# Side-chain replacements in a minibinder against ribosomal protein uL24

The target was large ribosomal subunit protein uL24 from a Chitinophagales bacterium.

Target sequence: MKKKEIKVNRFKPKFHVKKNDMVEVIAGDDKGKKGRVIEVNYKTHRVMVEGVSIVSKHTRPNAQYPNGGIIKKEALFAISNVLLVNPSTGRGSRTGIKMENGKKQRIFREHPNKIKK

Starting minibinder sequence: SPERERLRRELIRILRRGDEDEIARFLRDRLGYSDEHIRNALSYYRMLRDFNVEGMAEQFADWFVNN

Here is the predicted structure of the unmutated complex.
């Protein structure tokens, strides 16, 4: 029986959010919008969030858009303009890092103990 | 804690069934959340579902069982 390779997905806290997080936009024209992080550009410090910063792009024909034309898609924008959504409040909140059993864990700094369990 | 892990697994199964009334009852009866917190949790559940968040059930259960 072959051993199953287990890829350790280690969160590296260069930024306060990562792909697949639900975030809230806290500045700019899209302030208050929430969406899922589609992409994080670690080199340019920008993020792409589903449903946020939608722009029209002139697209040449390709495999995905055979006829090309004007396509609406999310633009990258400054990652400092989003915060991770706190599930218990529904709002973006600042986070910190807590070590638990040798693993880094994101925790919400604002009112972490005010939500009843 | 073994009891929290059992609760987490059970909530994951409930979330995969997708019945919001069942989710609300679990949060109230097994985890002790108030009606206000349950409303917020269901709103969050709908967000995760509507945006097709990968690992939605695990993410939700991790938060509400362990926090």
């Amino acid at each position: 029986m072959k051993k199953k390779e287990i890829k350790v997905n280690r969160f590296k806290p260069k930024f306060h959010v990562k792909k697949n997080d639900m975030v809230e936009v806290i500045a700019g024209d899209d302030k208050g919008k929430k969406g899922r992080v589609i992409e994080v550009n670690y080199k340019t410090h920008r993020v792409m969030v589903e449903g946020v910063s939608i722009v029209s792009k002139h697209t040449r024909p390709n495999a995905q858009y055979p006829n090309g034309g004007i396509i609406k898609k999310e633009a990258l924008f400054a990652i400092s303009n989003v915060l991770l959504v706190n599930p218990s409040t529904g709002r973006g909140s600042r986070t910190g890092i807590k070590m638990e059993n040798g693993k880094k864990q994101r925790i919400f700094r604002e009112h972490p103990n005010k939500i009843k369990k | 804690s073994p009891e929290r892990e059992r609760l987490r697994r059970e909530l994951i199964r409930i979330l995969r069934r997708g019945d919001e009334d069942e989710i609300a009852r679990f949060l109230r009866d097994r985890l002790g959340y108030s009606d206000e917190h349950i409303r917020n949790a269901l709103s969050y559940y709908r967000m995760l579902r509507d945006f097709n968040v990968e690992g939605m059930a695990e993410q939700f259960a991790d938060w509400f069982v362990n926090n």

All structures and binding outcomes described here were computed, not measured.

## L31V

Variant L31V behaved in the prediction as a severely compromised binder. L31, in the binder's second helix, had only grazed target K117, yet with valine the model could not place the binder reliably. So faint a contact hardly explained the loss. Valine is shorter than leucine and less suited to helices, so it may have disturbed the binder's own fold. The starting design remained the current lead.

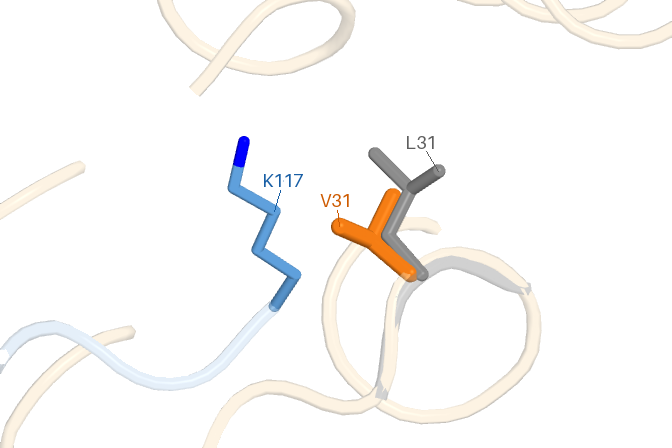
L31V laid onto the earlier pose near target K117, with the old side chain in gray, the new one in orange and target residues in blue. Throughout, dashed lines are the polar contacts of just the one model drawn; the description keeps to bonds found in a majority of the models.

## Y33K/N67Q

Per the model, Y33K/N67Q probably impaired recognition of the target badly. The binder's loop residue Y33 had rested against target K116 and K117, while its terminal N67 had brushed target I115 and K117. The variant had no dependable bound arrangement and was dropped. Lysine beside lysines could be repulsive, but with both replacements made together, neither could be singled out.

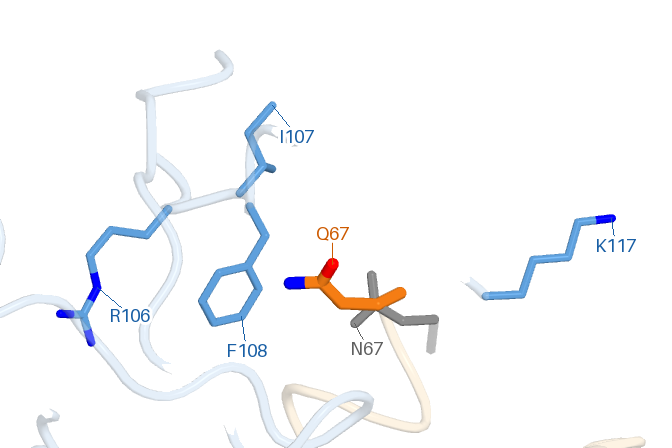
The N67Q replacement with target R106, I107, F108 and K117.

## V53I/E54P

The complex between the target and the V53I/E54P variant was predicted to be less tight than that of the current lead. In the binder loop after the third helix, isoleucine kept the contacts of V53 with target M22 and R36. Proline still touched target N20, but the backbone hydrogen bond from E54 was gone. Proline has no amide hydrogen and restricts the backbone, making it a plausible cause, although the larger isoleucine could also have contributed. Neither was kept.

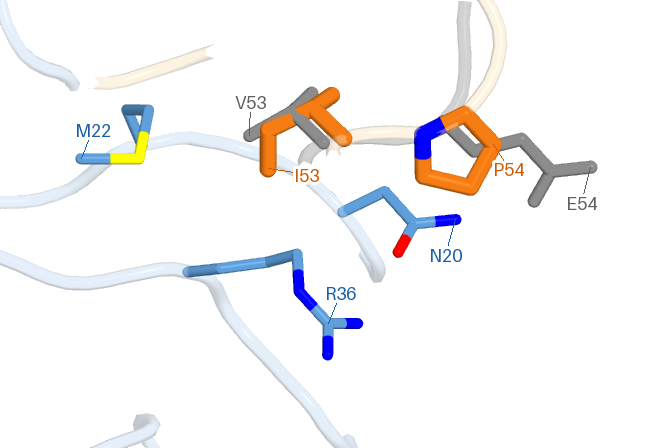
V53I/E54P with target N20, M22 and R36.

## V53Y

The V53Y variant's predicted affinity for the target decreased sharply. Valine had fitted against target M22 and R36, whereas tyrosine left the binder without a well-defined position. This part of the interface probably had room for a compact hydrophobic group but not for a large ring. The current lead kept V53.

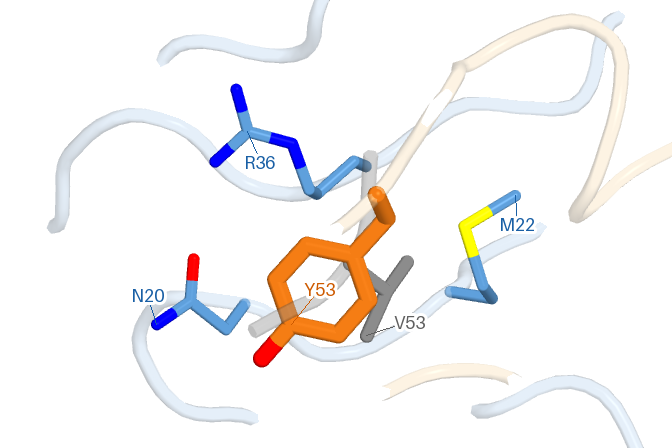
V53Y with target N20, M22 and R36.

## F51Y

With F51Y, the binder was expected to bind the target far less strongly. F51, at the end of the binder's third helix, had lain against target M22, G35, R36 and E50 and made a backbone hydrogen bond to R36. Tyrosine adds only a hydroxyl, but no reliable complex emerged. A closely fitted ring may have left no space for a polar group that needed a partner of its own. F51 stayed.

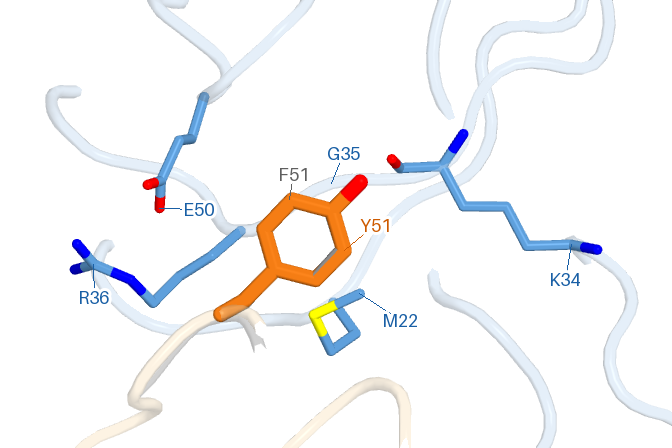
F51Y laid onto the earlier pose, with target M22, K34, G35, R36 and E50.

## N67H

Variant N67H behaved as an improved binder in the model. The binder's last residue exchanged light contact with target I115 and K117 for equally light contact with target N113. Histidine offers a broader, aromatic surface than asparagine, but these marginal contacts did not account for the gain. This variant became the current lead.

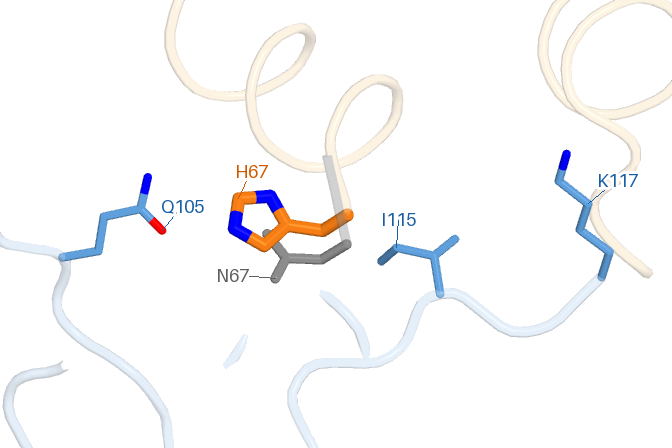
N67H with target Q105, I115 and K117.

## W63F

Per the model, W63F probably left recognition of the target intact. W63, in the binder's fourth helix, had pressed against target P87 and F108 and formed a hydrogen bond with target S88. Phenylalanine preserved the hydrophobic contacts but could not make the bond. The even result suggested that an aromatic face mattered more here than the indole's hydrogen bond. With no advantage shown, the current lead kept W63.

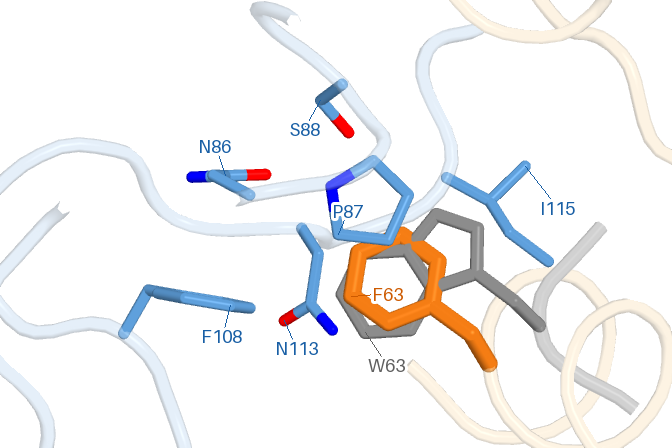
W63F with target N86, P87, S88, F108, N113 and I115.

## S43E

The modelled complex with the S43E variant was less tight than that of the current lead. Position 43, in the binder's third helix, had no persistent contact with the target as either serine or glutamate, so the contacts offered no explanation. Adding an acid evidently brought no automatic benefit against this lysine-rich target. The replacement was discarded.

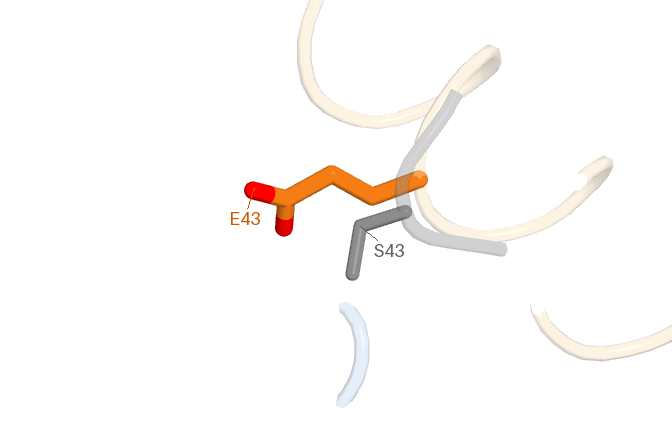
S43E, with no target residue near enough to be drawn.

## N52R

The N52R variant's computed affinity for the target was maintained. The binder's loop position 52 only skimmed target R36, both before and after the replacement. Its tolerance of a long, positive side chain so near an arginine suggested that it was largely exposed to solvent. The current lead was unchanged.

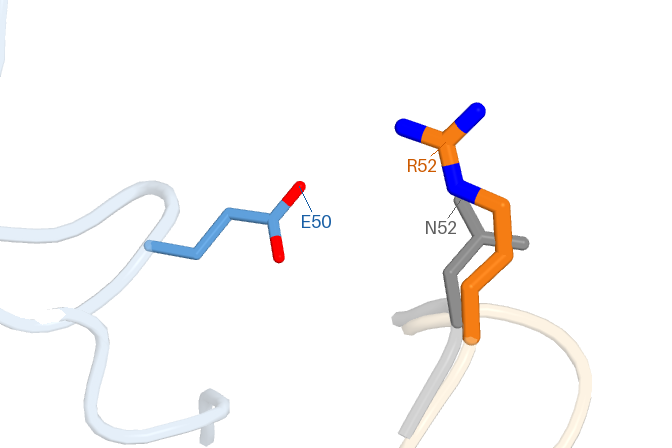
N52R with target E50.

## N40W

The N40W replacement was predicted to make the binder bind much less strongly. N40, in the binder's third helix, had formed a hydrogen bond with the backbone of target S88. With tryptophan, the model found no convincing way to seat the binder. A small amide suits an exposed loop backbone, and the bulky indole probably both lost that bond and crowded the loop. N40 was retained.

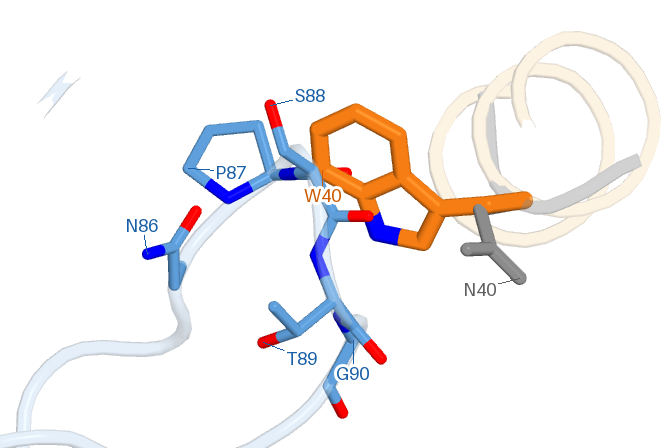
N40W laid onto the earlier pose, with target N86, P87, S88, T89 and G90.

## L31Y

Variant L31Y behaved as a heavily compromised binder in the calculations. In the current lead, L31 made no lasting contact with the target, yet tyrosine left the binding geometry unresolved. Since a smaller and a larger side chain had now both failed, leucine probably served a structural role within the binder. It stayed in place.

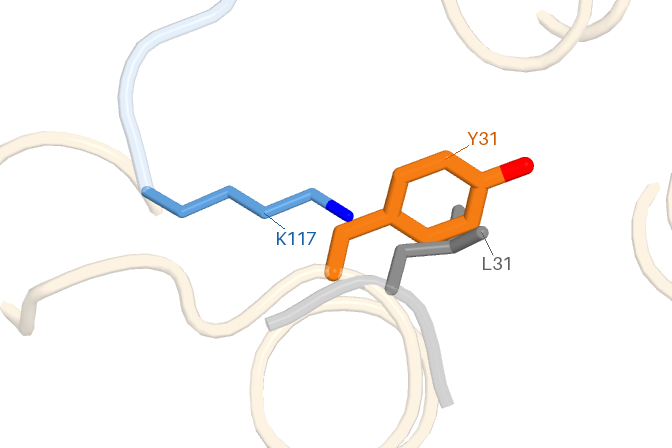
L31Y laid onto the earlier pose near target K117.

## F51K/N52S

Per the model, F51K/N52S probably damaged recognition of the target severely. F51 had covered target M22, K34, G35, R36 and E50, while N52 had only glanced off target R36. The variant had no trustworthy placement and was not carried forward. Lysine removed the ring and brought positive charge toward target K34 and R36. The earlier single variants made it the likelier cause, although N52S was not tested alone.

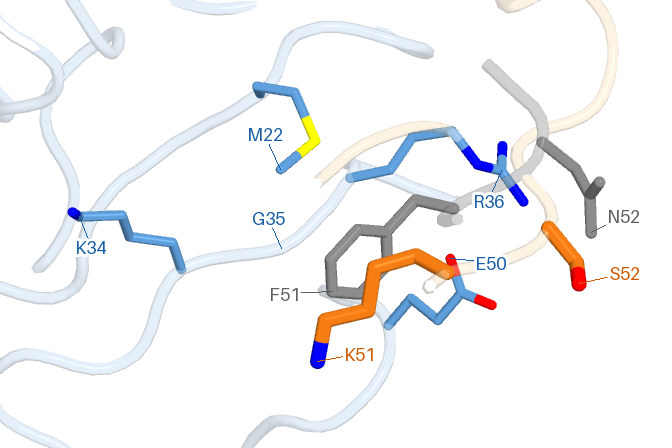
F51K/N52S with target M22, K34, G35, R36 and E50.

## H67D

The complex with the H67D variant was predicted to be far looser than that of the current lead. Histidine had lightly touched target N113, whereas aspartate lay close to the like charge of target E100. The hydrogen bond between binder W63 and target S88 also disappeared. Charge repulsion was a reasonable inference, especially as W63F had shown that this bond could be spared. H67 was kept.

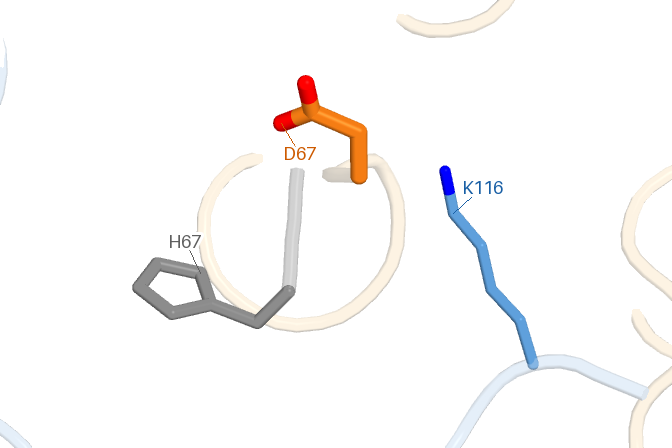
H67D near target K116, with the previous binder laid onto the new pose.

## Y33V

The Y33V variant's modelled affinity for the target decreased. Y33 had made slight contact with target K116, and valine made no steady contact at all. Elsewhere, binder H37 gained contact with target S88 and binder Y44 with target M22, while binder W63 lost its hydrogen bond to target S88. These scattered changes suggested a shift in how the binder sat, without revealing a clear cause for the decline. The current lead kept Y33.

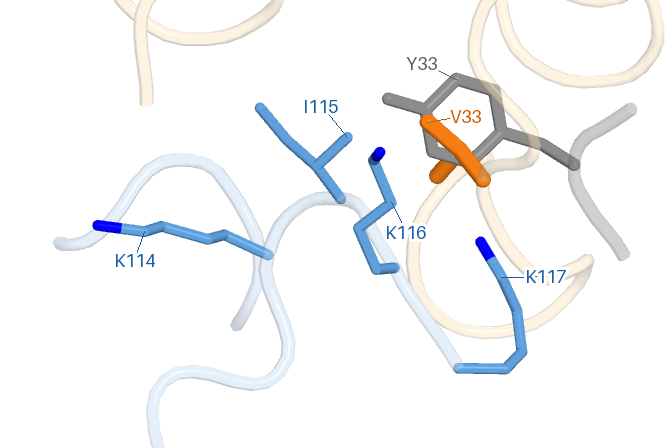
Y33V with target K114, I115, K116 and K117.

## H37V

With H37V, the binder was expected to bind the target more strongly. In the current lead, H37 of the third helix had hardly reached target K116. Valine instead nestled against target S88 and I115, and binder Y44 gained contact with target M22. A compact nonpolar side chain probably suited the neighboring isoleucine better than a polar ring did, and may have let the helix settle more snugly. This variant became the current lead.

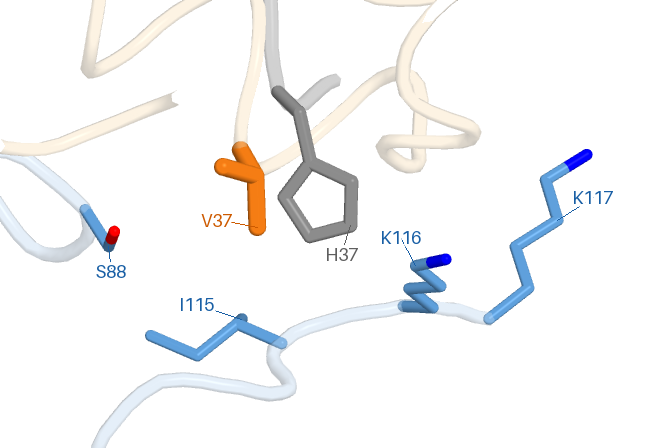
H37V with target S88, I115, K116 and K117.

## D50Q/W63F

Variant D50Q/W63F behaved as an improved binder in the prediction. Position 50, in the binder's third helix, made no sustained contact with the target before or after. F63 again kept the contacts with target P87 and F108 while giving up the hydrogen bond to target S88.

W63F alone had been neutral, which hinted at a role for D50Q, perhaps because glutamine favors helices more than aspartate does. However, that test had used an earlier lead, and D50Q was never tried alone, so the gain could be credited only to the pair. Both entered the current lead.

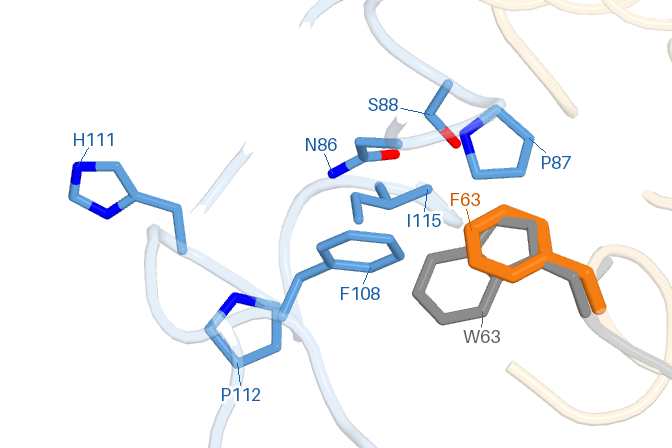
The W63F replacement with target N86, P87, S88, F108, H111, P112 and I115.

## Y33K/N52R

Per the model, Y33K/N52R probably left recognition of the target intact. Y33 now lay against target I115 and K116, and lysine gave up those contacts. Arginine at binder position 52 kept only a faint touch on target R36, as it had when tried alone. Both loop positions appeared tolerant in this background, but neither replacement was adopted.

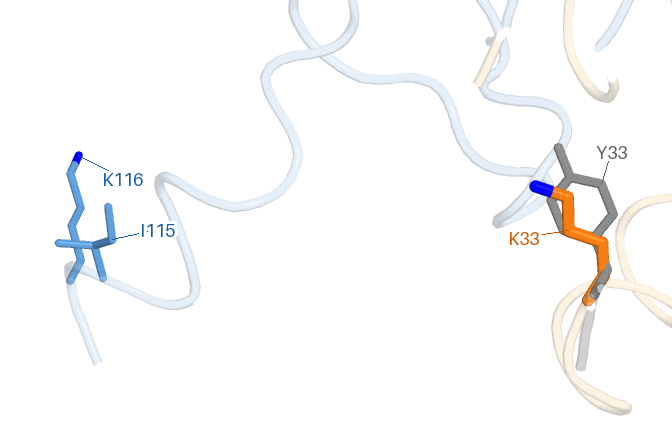
The Y33K replacement with target I115 and K116.

## Y33K

The complex with the Y33K variant was predicted to be about as tight as that of the current lead, which kept Y33. Lysine again lost the contacts with target I115 and K116, showing that these were dispensable here even without N52R.

This cast suspicion on N67Q in the earlier Y33K/N67Q variant, although the binder had since changed at several positions. The contacts did not explain why lysine was tolerated when valine had not been.

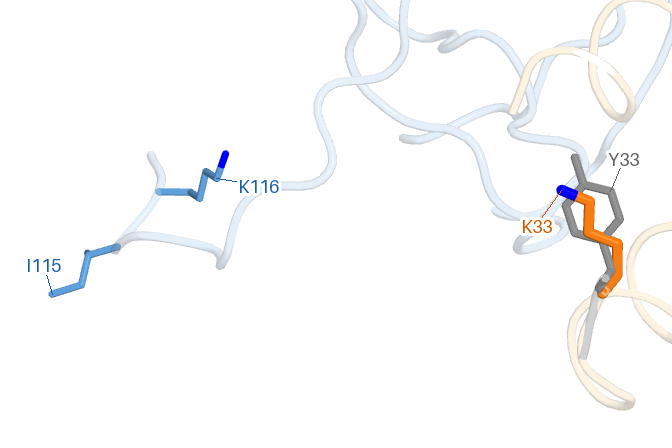
Y33K with target I115 and K116.

## The final design and what the target favors

The best design overall carried H37V/D50Q/W63F/N67H. It was predicted to bind far better than the starting design, and its interface was modelled with confidence.

Final sequence: SPERERLRRELIRILRRGDEDEIARFLRDRLGYSDEVIRNALSYYRMLRQFNVEGMAEQFADFFVNH

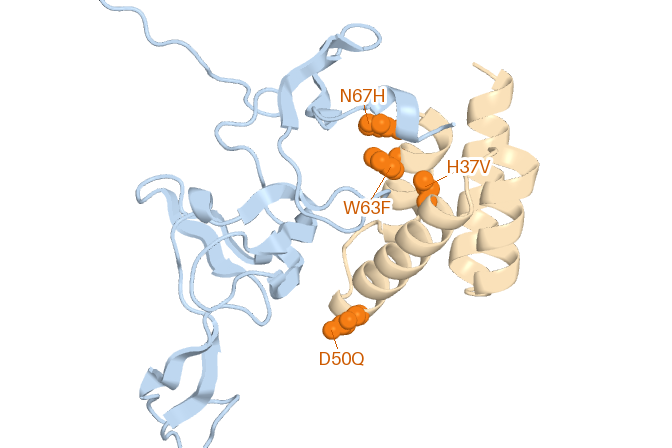
The whole final complex, with the target in pale blue, the binder in pale orange and the side chains that differ from the start as orange spheres.

The predictions favored close-fitting hydrophobic side chains over the target strands around M22. Binder F51 lay against target M22, G35, R36 and E50, flanked by binder M47 against target M22 and K34 and binder V53 against target M22 and R36. Phenylalanine was preferred at 51 and compact valine at 53, with tyrosine strongly disfavored at both. Backbone hydrogen bonds from binder F51 to target R36 and from binder E54 to target N20 completed this patch.

Around the target loop containing P87 and S88, the predictions favored a small hydrophobic residue at binder position 37, the hydrogen-bonding asparagine at 40 and an aromatic ring at 63, where either phenylalanine or tryptophan served. Binder Y44 and F64 also rested against target P87, although they, like M47, were never varied.

Away from these patches, the model preferred leucine at binder position 31 and histidine at 67, while 33 and 52 could accept a positive side chain. It argued against bulk at 40, valine at 33, acids at 43 and 67, and the paired replacements V53I/E54P and F51K/N52S. Overall, the predictions favored an exact local fit over added size or added negative charge.